A minibinder against the small subunit of a bacterial nitrite reductase

Target, the nitrite reductase small subunit: MNDTSQWVEVGALDDLIPGTGAAVRIEGKQIAVFRTGEGVFALDNRDPFSDANVLSRGLTGDIAGRSVVASPVYKQHFCLQTGTCLEDEEKNIQAYPVSVRDGRVFISAMEAV

Starting binder, 76 residues: REFYDENGNVVWANLFDKNDKLVRMLQVRRNKVLGVYHIDEDGDQIDLNETLEEAPREIESLAEKYGYRLEIDRVR

Structure prediction before any mutation:
């Protein structure tokens, strides 16, 4: 069931420097939020290759027209839109919906299962 | 050897213990360490609130002193 109250405001867009990421904690989940020229994206902060909550420290970029973040540890790439790991599909991570409204960033951290 | 990125981006120097477990991440920009982070057993970052002015020498010295294995970004 989708509920409009599931959106959590995490901050102002202006506080997120373009080309960077930051980590937030929503309902016990650590979520990496990235701002690029293509928009604002949210992924799990856990890097499945290093088992550390460090993905927000990664370098964003573009591979073959896809916006990605590279792990700051082992450099695997995750699609910012989908969480797909480009090197190993068994290591995909969760991507979260993001909405930017009136200069504020909202994240939907969980669809109830 | 110098740690640099032609565009001035952050480069991470990562330190691993004998078991290949990540234990430190050092945020490097323009040959300076801007931040030192301990990685705890849960994988969470703990900011040690340190900076270092001569990144290549000081990072290599730290790794040697504690027996950590150093990996850095492949910027040359």

The site on the target combines nonpolar side chains (Val54, Leu59, Pro72, Val73, Tyr74) with polar and charged ones (Arg25, Gln30, Asn53, Arg57, Lys75). The starting binder meets it mainly with its strands. Its Trp12, Phe16 and Met25 cover the patch around the target's Pro72 and Val73, while its Asp44 and Gln45 hydrogen-bond to the target's Asn53.

All structures and outcomes here are computed rather than measured. Every mutation is in the binder, and each mutant is compared with the current lead, at first the starting design.

Should Asp20→Leu + Met25→Ser be adopted, the target is predicted to be held far more weakly. No reliable complex emerges. Asp20 only grazes the target's Tyr74, but Met25 lies against its Val54, Pro72 and Val73. A small, polar serine probably leaves that nonpolar surface uncovered.

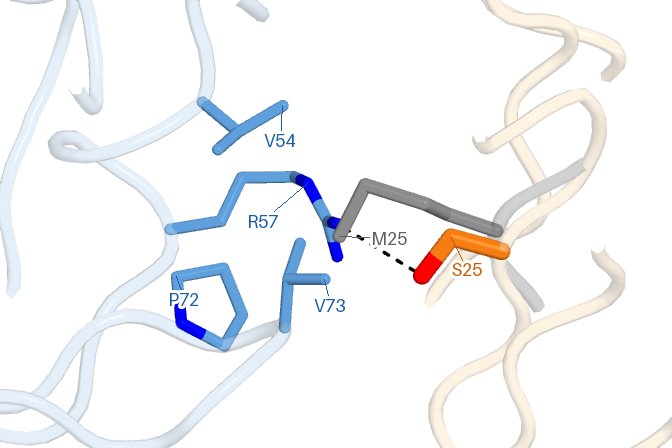
Met25→Ser, with the old side chain in gray, the new one in orange and the target's Val54, Arg57, Pro72 and Val73 in blue. Each close-up shows one of several predicted models, with close polar atoms joined by dashes; the text follows the consensus of the predictions, so the two can differ.

In the Trp12→Tyr + Gln45→Glu mutant, the modelled hold on the target is stronger. Tyr12 keeps tryptophan's hydrogen bond to the backbone of the target's Arg57 and its contact with Pro72. Glu45 exchanges glutamine's hydrogen bonds for a salt bridge with Arg57, a plausible source of the gain, though neither mutation is tested alone. This mutant becomes the current lead.

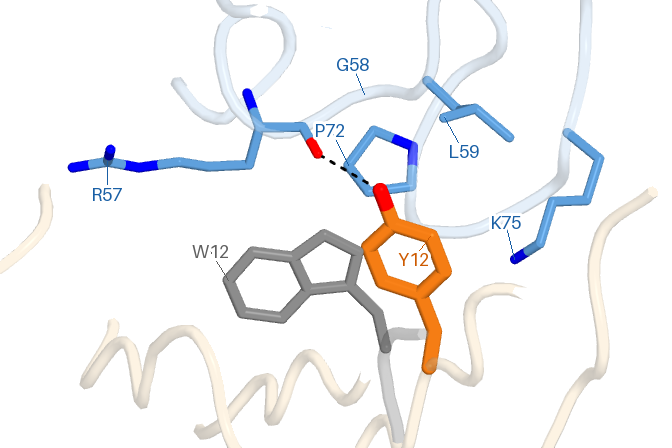
Trp12→Tyr beside the target's Arg57, Leu59 and Pro72.

Swapped into the current lead, Asn14→Phe + Lys21→Asn severely impairs predicted binding. Asn14 hydrogen-bonds to the backbone of the target's Pro72. Phenylalanine can only rest against Pro72 and Val73, and the binder's Phe16 loses the target's Tyr74. Since Lys21 scarcely reaches the target, the missing hydrogen bond is the likelier cause.

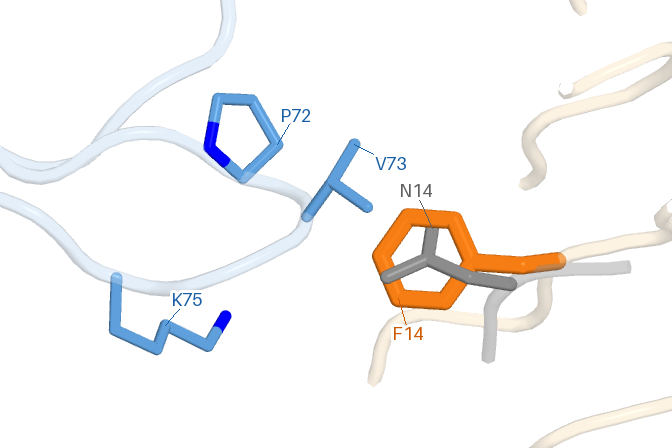
Asn14→Phe beside the target's Pro72, Val73 and Lys75.

Tyr12→Phe + Tyr37→Ile appears highly detrimental to modelled binding. Phe12 contacts the target's Leu59 and Pro72 but lacks the hydroxyl that bonds to the Arg57 backbone. Ile37 still touches Arg57, although the binder's Met25 no longer does. Removing the hydroxyl may leave a backbone group without a partner.

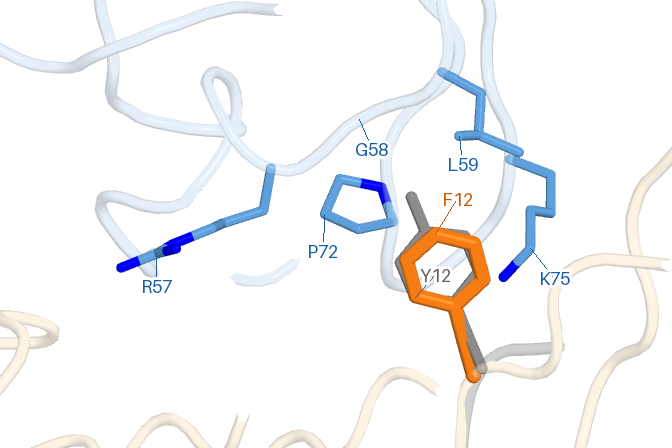
Tyr12→Phe beside the target's Arg57, Leu59 and Pro72.

Against the current lead, Asp44→Lys + Val75→Tyr is computed to be far weaker. Asp44 hydrogen-bonds to the target's Gln30 and Asn53, whereas lysine loses both bonds and brings a positive charge near the target's Arg25. Tyr75 retains valine's contacts and adds a hydrogen bond to the target's Ser71 backbone, but the binder's Asp73 loses its salt bridge to the target's Lys75. Charge repulsion probably contributes to the decline.

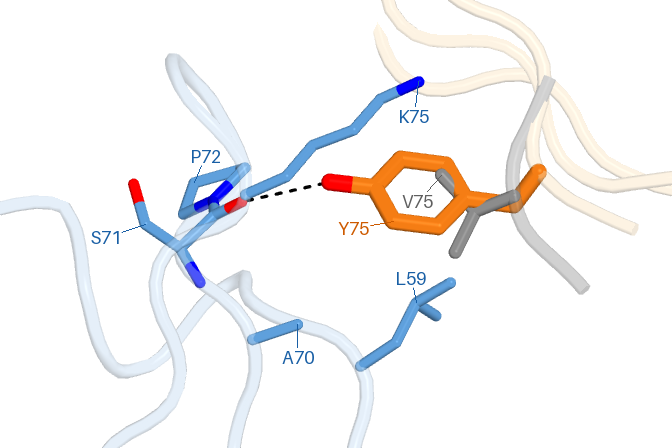
Val75→Tyr beside the target's Leu59, Ser71 and Lys75.

Per the model, Pro56→Ala + Glu71→Arg probably boosts affinity. Position 56, in the binder's helix, has no lasting target contact with either residue. Glu71 has none either, but the longer arginine lies against the target's Tyr74, and an aromatic ring is a good partner for it. The binder's Gln27 and Tyr37 also gain hydrogen bonds to the target's Arg57. These additions may explain the gain, and both mutations are carried forward.

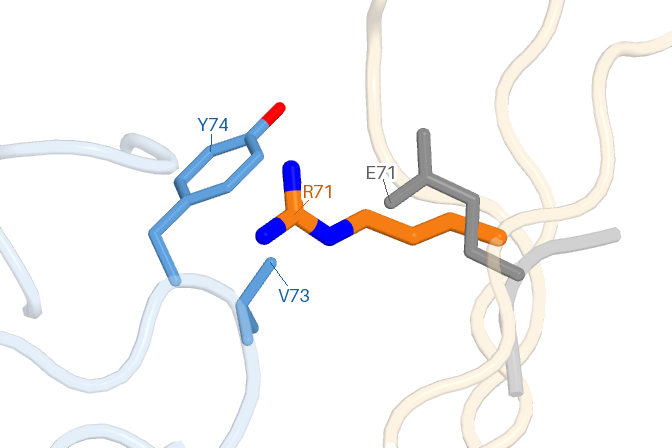
Glu71→Arg beside the target's Val73 and Tyr74.

Should Tyr12→Trp + Glu45→Tyr be adopted, the target is expected to be held about equally tightly. The larger Trp12 extends its reach to the target's Ala70 and Ser71. Tyr45 gives up the salt bridge but lies against the target's Val54 and Arg57 and hydrogen-bonds to Ser56. Broader contact seems to offset the lost charge pair, and the lead is unchanged.

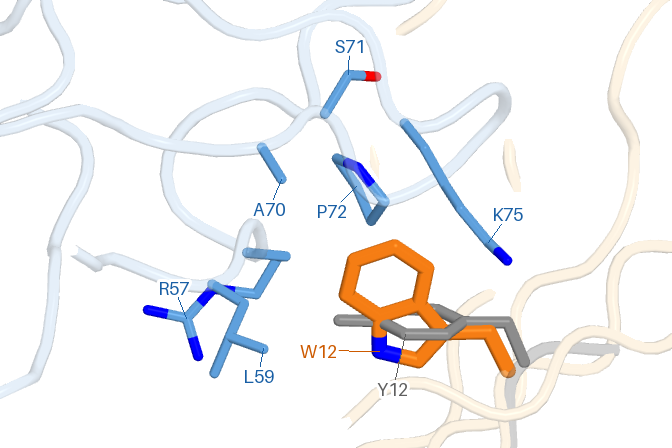
Tyr12→Trp beside the target's Leu59, Ala70, Ser71, Pro72 and Lys75.

In the Leu22→Lys + Asp42→Pro mutant, the predicted hold is much weaker. The binder finds no dependable placement. Leu22 only brushes the target's Ala52 and Val73, while the backbone of Asp42 hydrogen-bonds to its Asn53. Proline lacks an amide hydrogen and may distort this loop, and lysine may suit the nonpolar neighbors poorly.

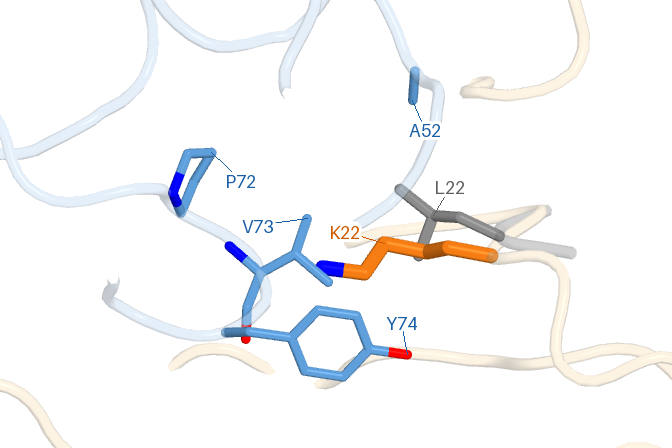
Leu22→Lys, laid onto the earlier design's pose, near the target's Ala52, Val73 and Tyr74.

Swapped into the current lead, Phe16→Leu + Arg69→Gln impairs computed binding. Phe16 covers the target's Val73 and Tyr74, but leucine hardly reaches Tyr74, and Gln69 loses arginine's faint contact with the same ring. The binder's Leu22 moves against Val73, apparently without replacing what the aromatic side chain supplies.

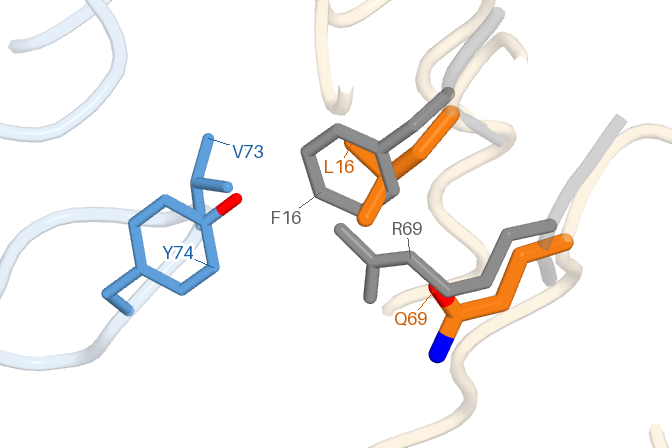
Phe16→Leu + Arg69→Gln beside the target's Val73 and Tyr74.

Met25→Trp + Arg69→Met appears very damaging to predicted binding. The complex can no longer be modelled with confidence. Arg69 is peripheral, whereas Met25 fits against the target's Val54, Arg57 and Pro72. A rigid indole is probably too bulky here, which, with the serine mutant, suggests a narrow range of useful sizes.

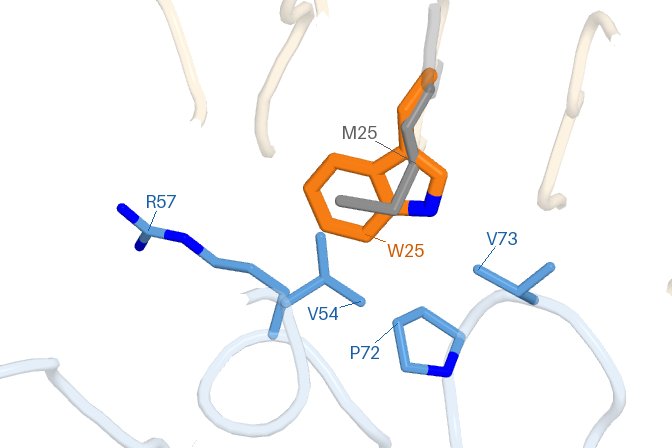
Met25→Trp beside the target's Val54, Arg57, Pro72 and Val73.

Compared with the current lead, Phe16→Asp + Gly43→Lys is modelled as far weaker. No convincing bound arrangement is found. Aspartate would put a charge against the target's Val73 and Tyr74. Gly43 bonds backbone to backbone with the target's Asn53, a close approach that a long side chain may obstruct. Either change could be responsible.

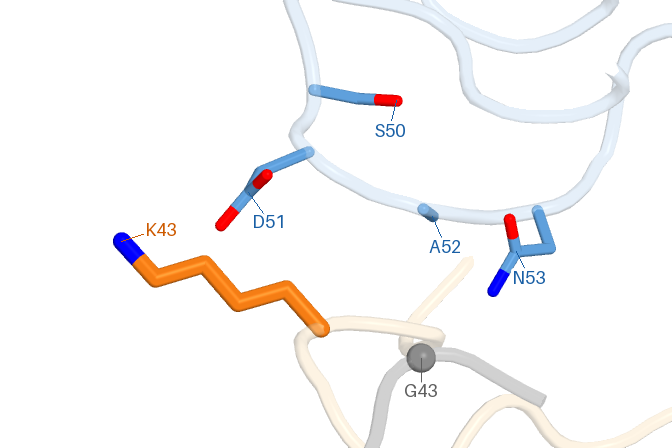
Gly43→Lys beside the target's Asp51, Ala52 and Asn53.

Per the model, Glu45→Gln + Arg71→Gln probably lowers affinity sharply. Gln45 hydrogen-bonds to the target's Arg57 and the Asn53 backbone but forms no salt bridge. Gln71 leaves the target's Tyr74 and bonds to the Val73 backbone. These neutral hydrogen bonds seem a poor exchange for the charge pair and the ring contact.

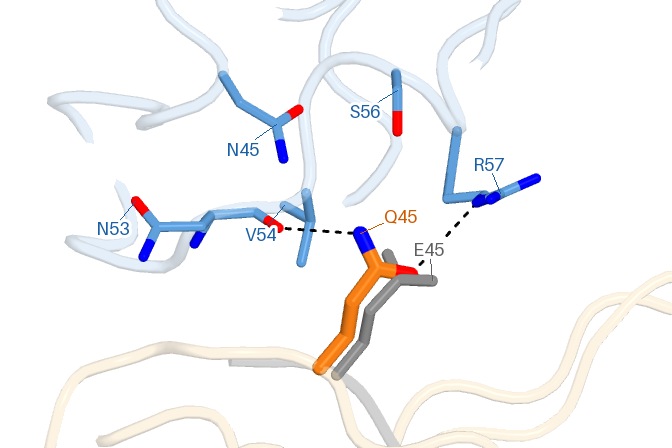
Glu45→Gln beside the target's Asn53, Val54 and Arg57.

Should Met25→Leu + Tyr37→Val be adopted, the target is predicted to be held more tightly. Leu25 preserves methionine's contacts with the target's Val54, Arg57 and Pro72. Val37 loses tyrosine's hydrogen bond and almost all contact with Arg57, but the binder's Asp47 now forms a salt bridge with that arginine, and its Glu45 reaches the target's Val54. Removing the ring may give the acids better access. This mutant becomes the current lead.

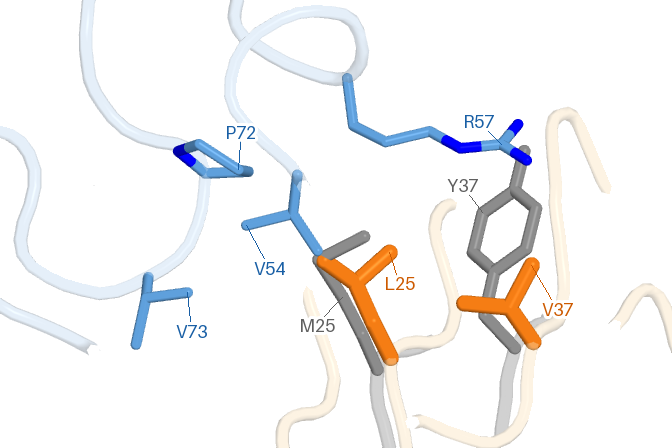
Met25→Leu + Tyr37→Val beside the target's Val54, Arg57 and Pro72.

In the Tyr12→Asp + Asp44→His mutant, the computed hold is far weaker. Asp12 pairs with the target's Lys75 but abandons Leu59, Pro72 and the Arg57 backbone, and the binder's Asp73 loses its own salt bridge to that lysine. His44 keeps none of aspartate's links to the target's Arg25, Gln30 and Asn53. Two anchors appear to be lost together.

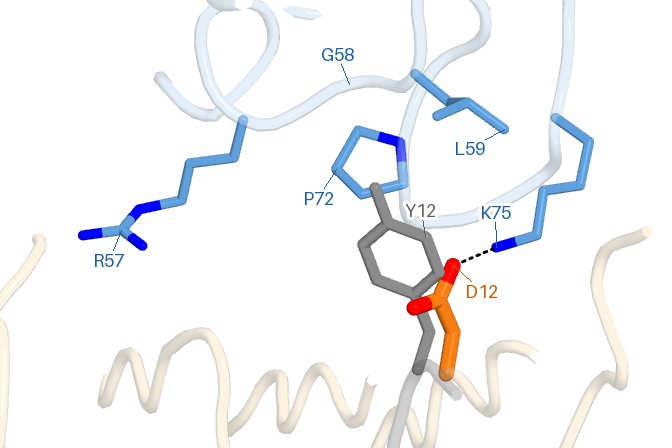
Tyr12→Asp beside the target's Arg57, Leu59, Pro72 and Lys75.

Swapped into the current lead, Tyr12→Phe + Glu45→Phe greatly impairs predicted binding. Phe12 again keeps the nonpolar contacts without the hydrogen bond to the target's Arg57 backbone, and Phe45 has no stable target contact. The binder's Asn14, Gly43 and Asp44 also lose hydrogen bonds while others form elsewhere, suggesting that the whole interface shifts.

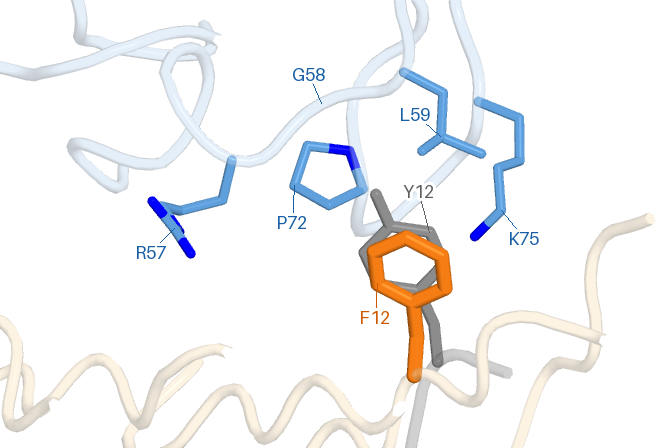
Tyr12→Phe beside the target's Arg57, Leu59 and Pro72.

Phe16→Lys + Lys21→Tyr appears strongly detrimental to modelled binding. No trustworthy complex results. Lys21 has no persistent target contact, so the likelier cause is the exchange of Phe16 for a charged residue against the target's Val73 and Tyr74, in line with the aspartate mutant.

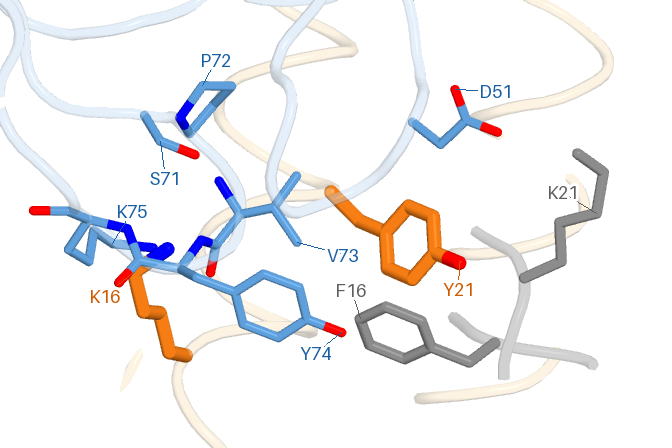
Phe16→Lys + Lys21→Tyr, laid onto the earlier design's pose, near the target's Asp51, Val73 and Tyr74.

The best design overall carries Trp12→Tyr + Met25→Leu + Tyr37→Val + Gln45→Glu + Pro56→Ala + Glu71→Arg. It is predicted to bind far better than the starting design, with a confidently modelled interface.

Its sequence: REFYDENGNVVYANLFDKNDKLVRLLQVRRNKVLGVVHIDEDGDEIDLNETLEEAAREIESLAEKYGYRLRIDRVR

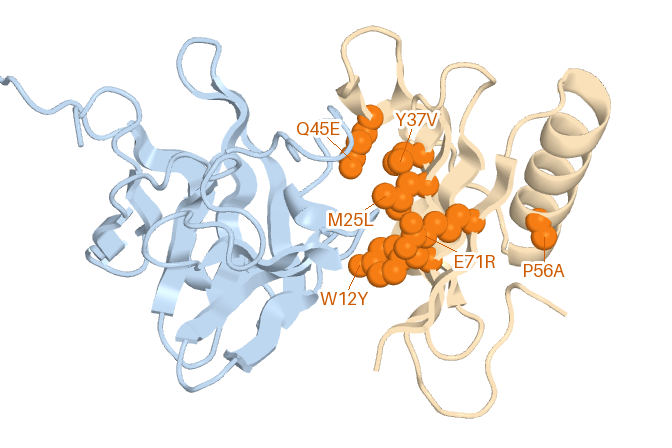
The whole final complex, with the target pale blue, the binder pale orange and the side chains that differ from the start shown as orange spheres.

Because the mutations come in pairs, preferences at single positions remain inferences. Over the target's nonpolar patch, the predictions favor phenylalanine at binder position 16 and a medium-sized hydrophobic residue, leucine or methionine, at 25. At 12 they favor an aromatic residue able to donate a hydrogen bond, tyrosine or tryptophan. Binder Asn14 supplies a bond to the target's Pro72 backbone, and binder Arg71 covers its Tyr74.

Around the target's positive charges, the predictions favor acids: binder Asp44 facing Arg25, Glu45 and Asp47 facing Arg57, and Asp73 facing Lys75. Tyrosine is tolerated at binder position 45 alongside Trp12, and a small residue at 37 works alongside Leu25. They disfavor charge at 16, very small or bulky residues at 25, phenylalanine at 12 or 14, loss of the acid at 44, and proline at 42 or lysine at 43, where the binder's backbone meets the target's Asn53.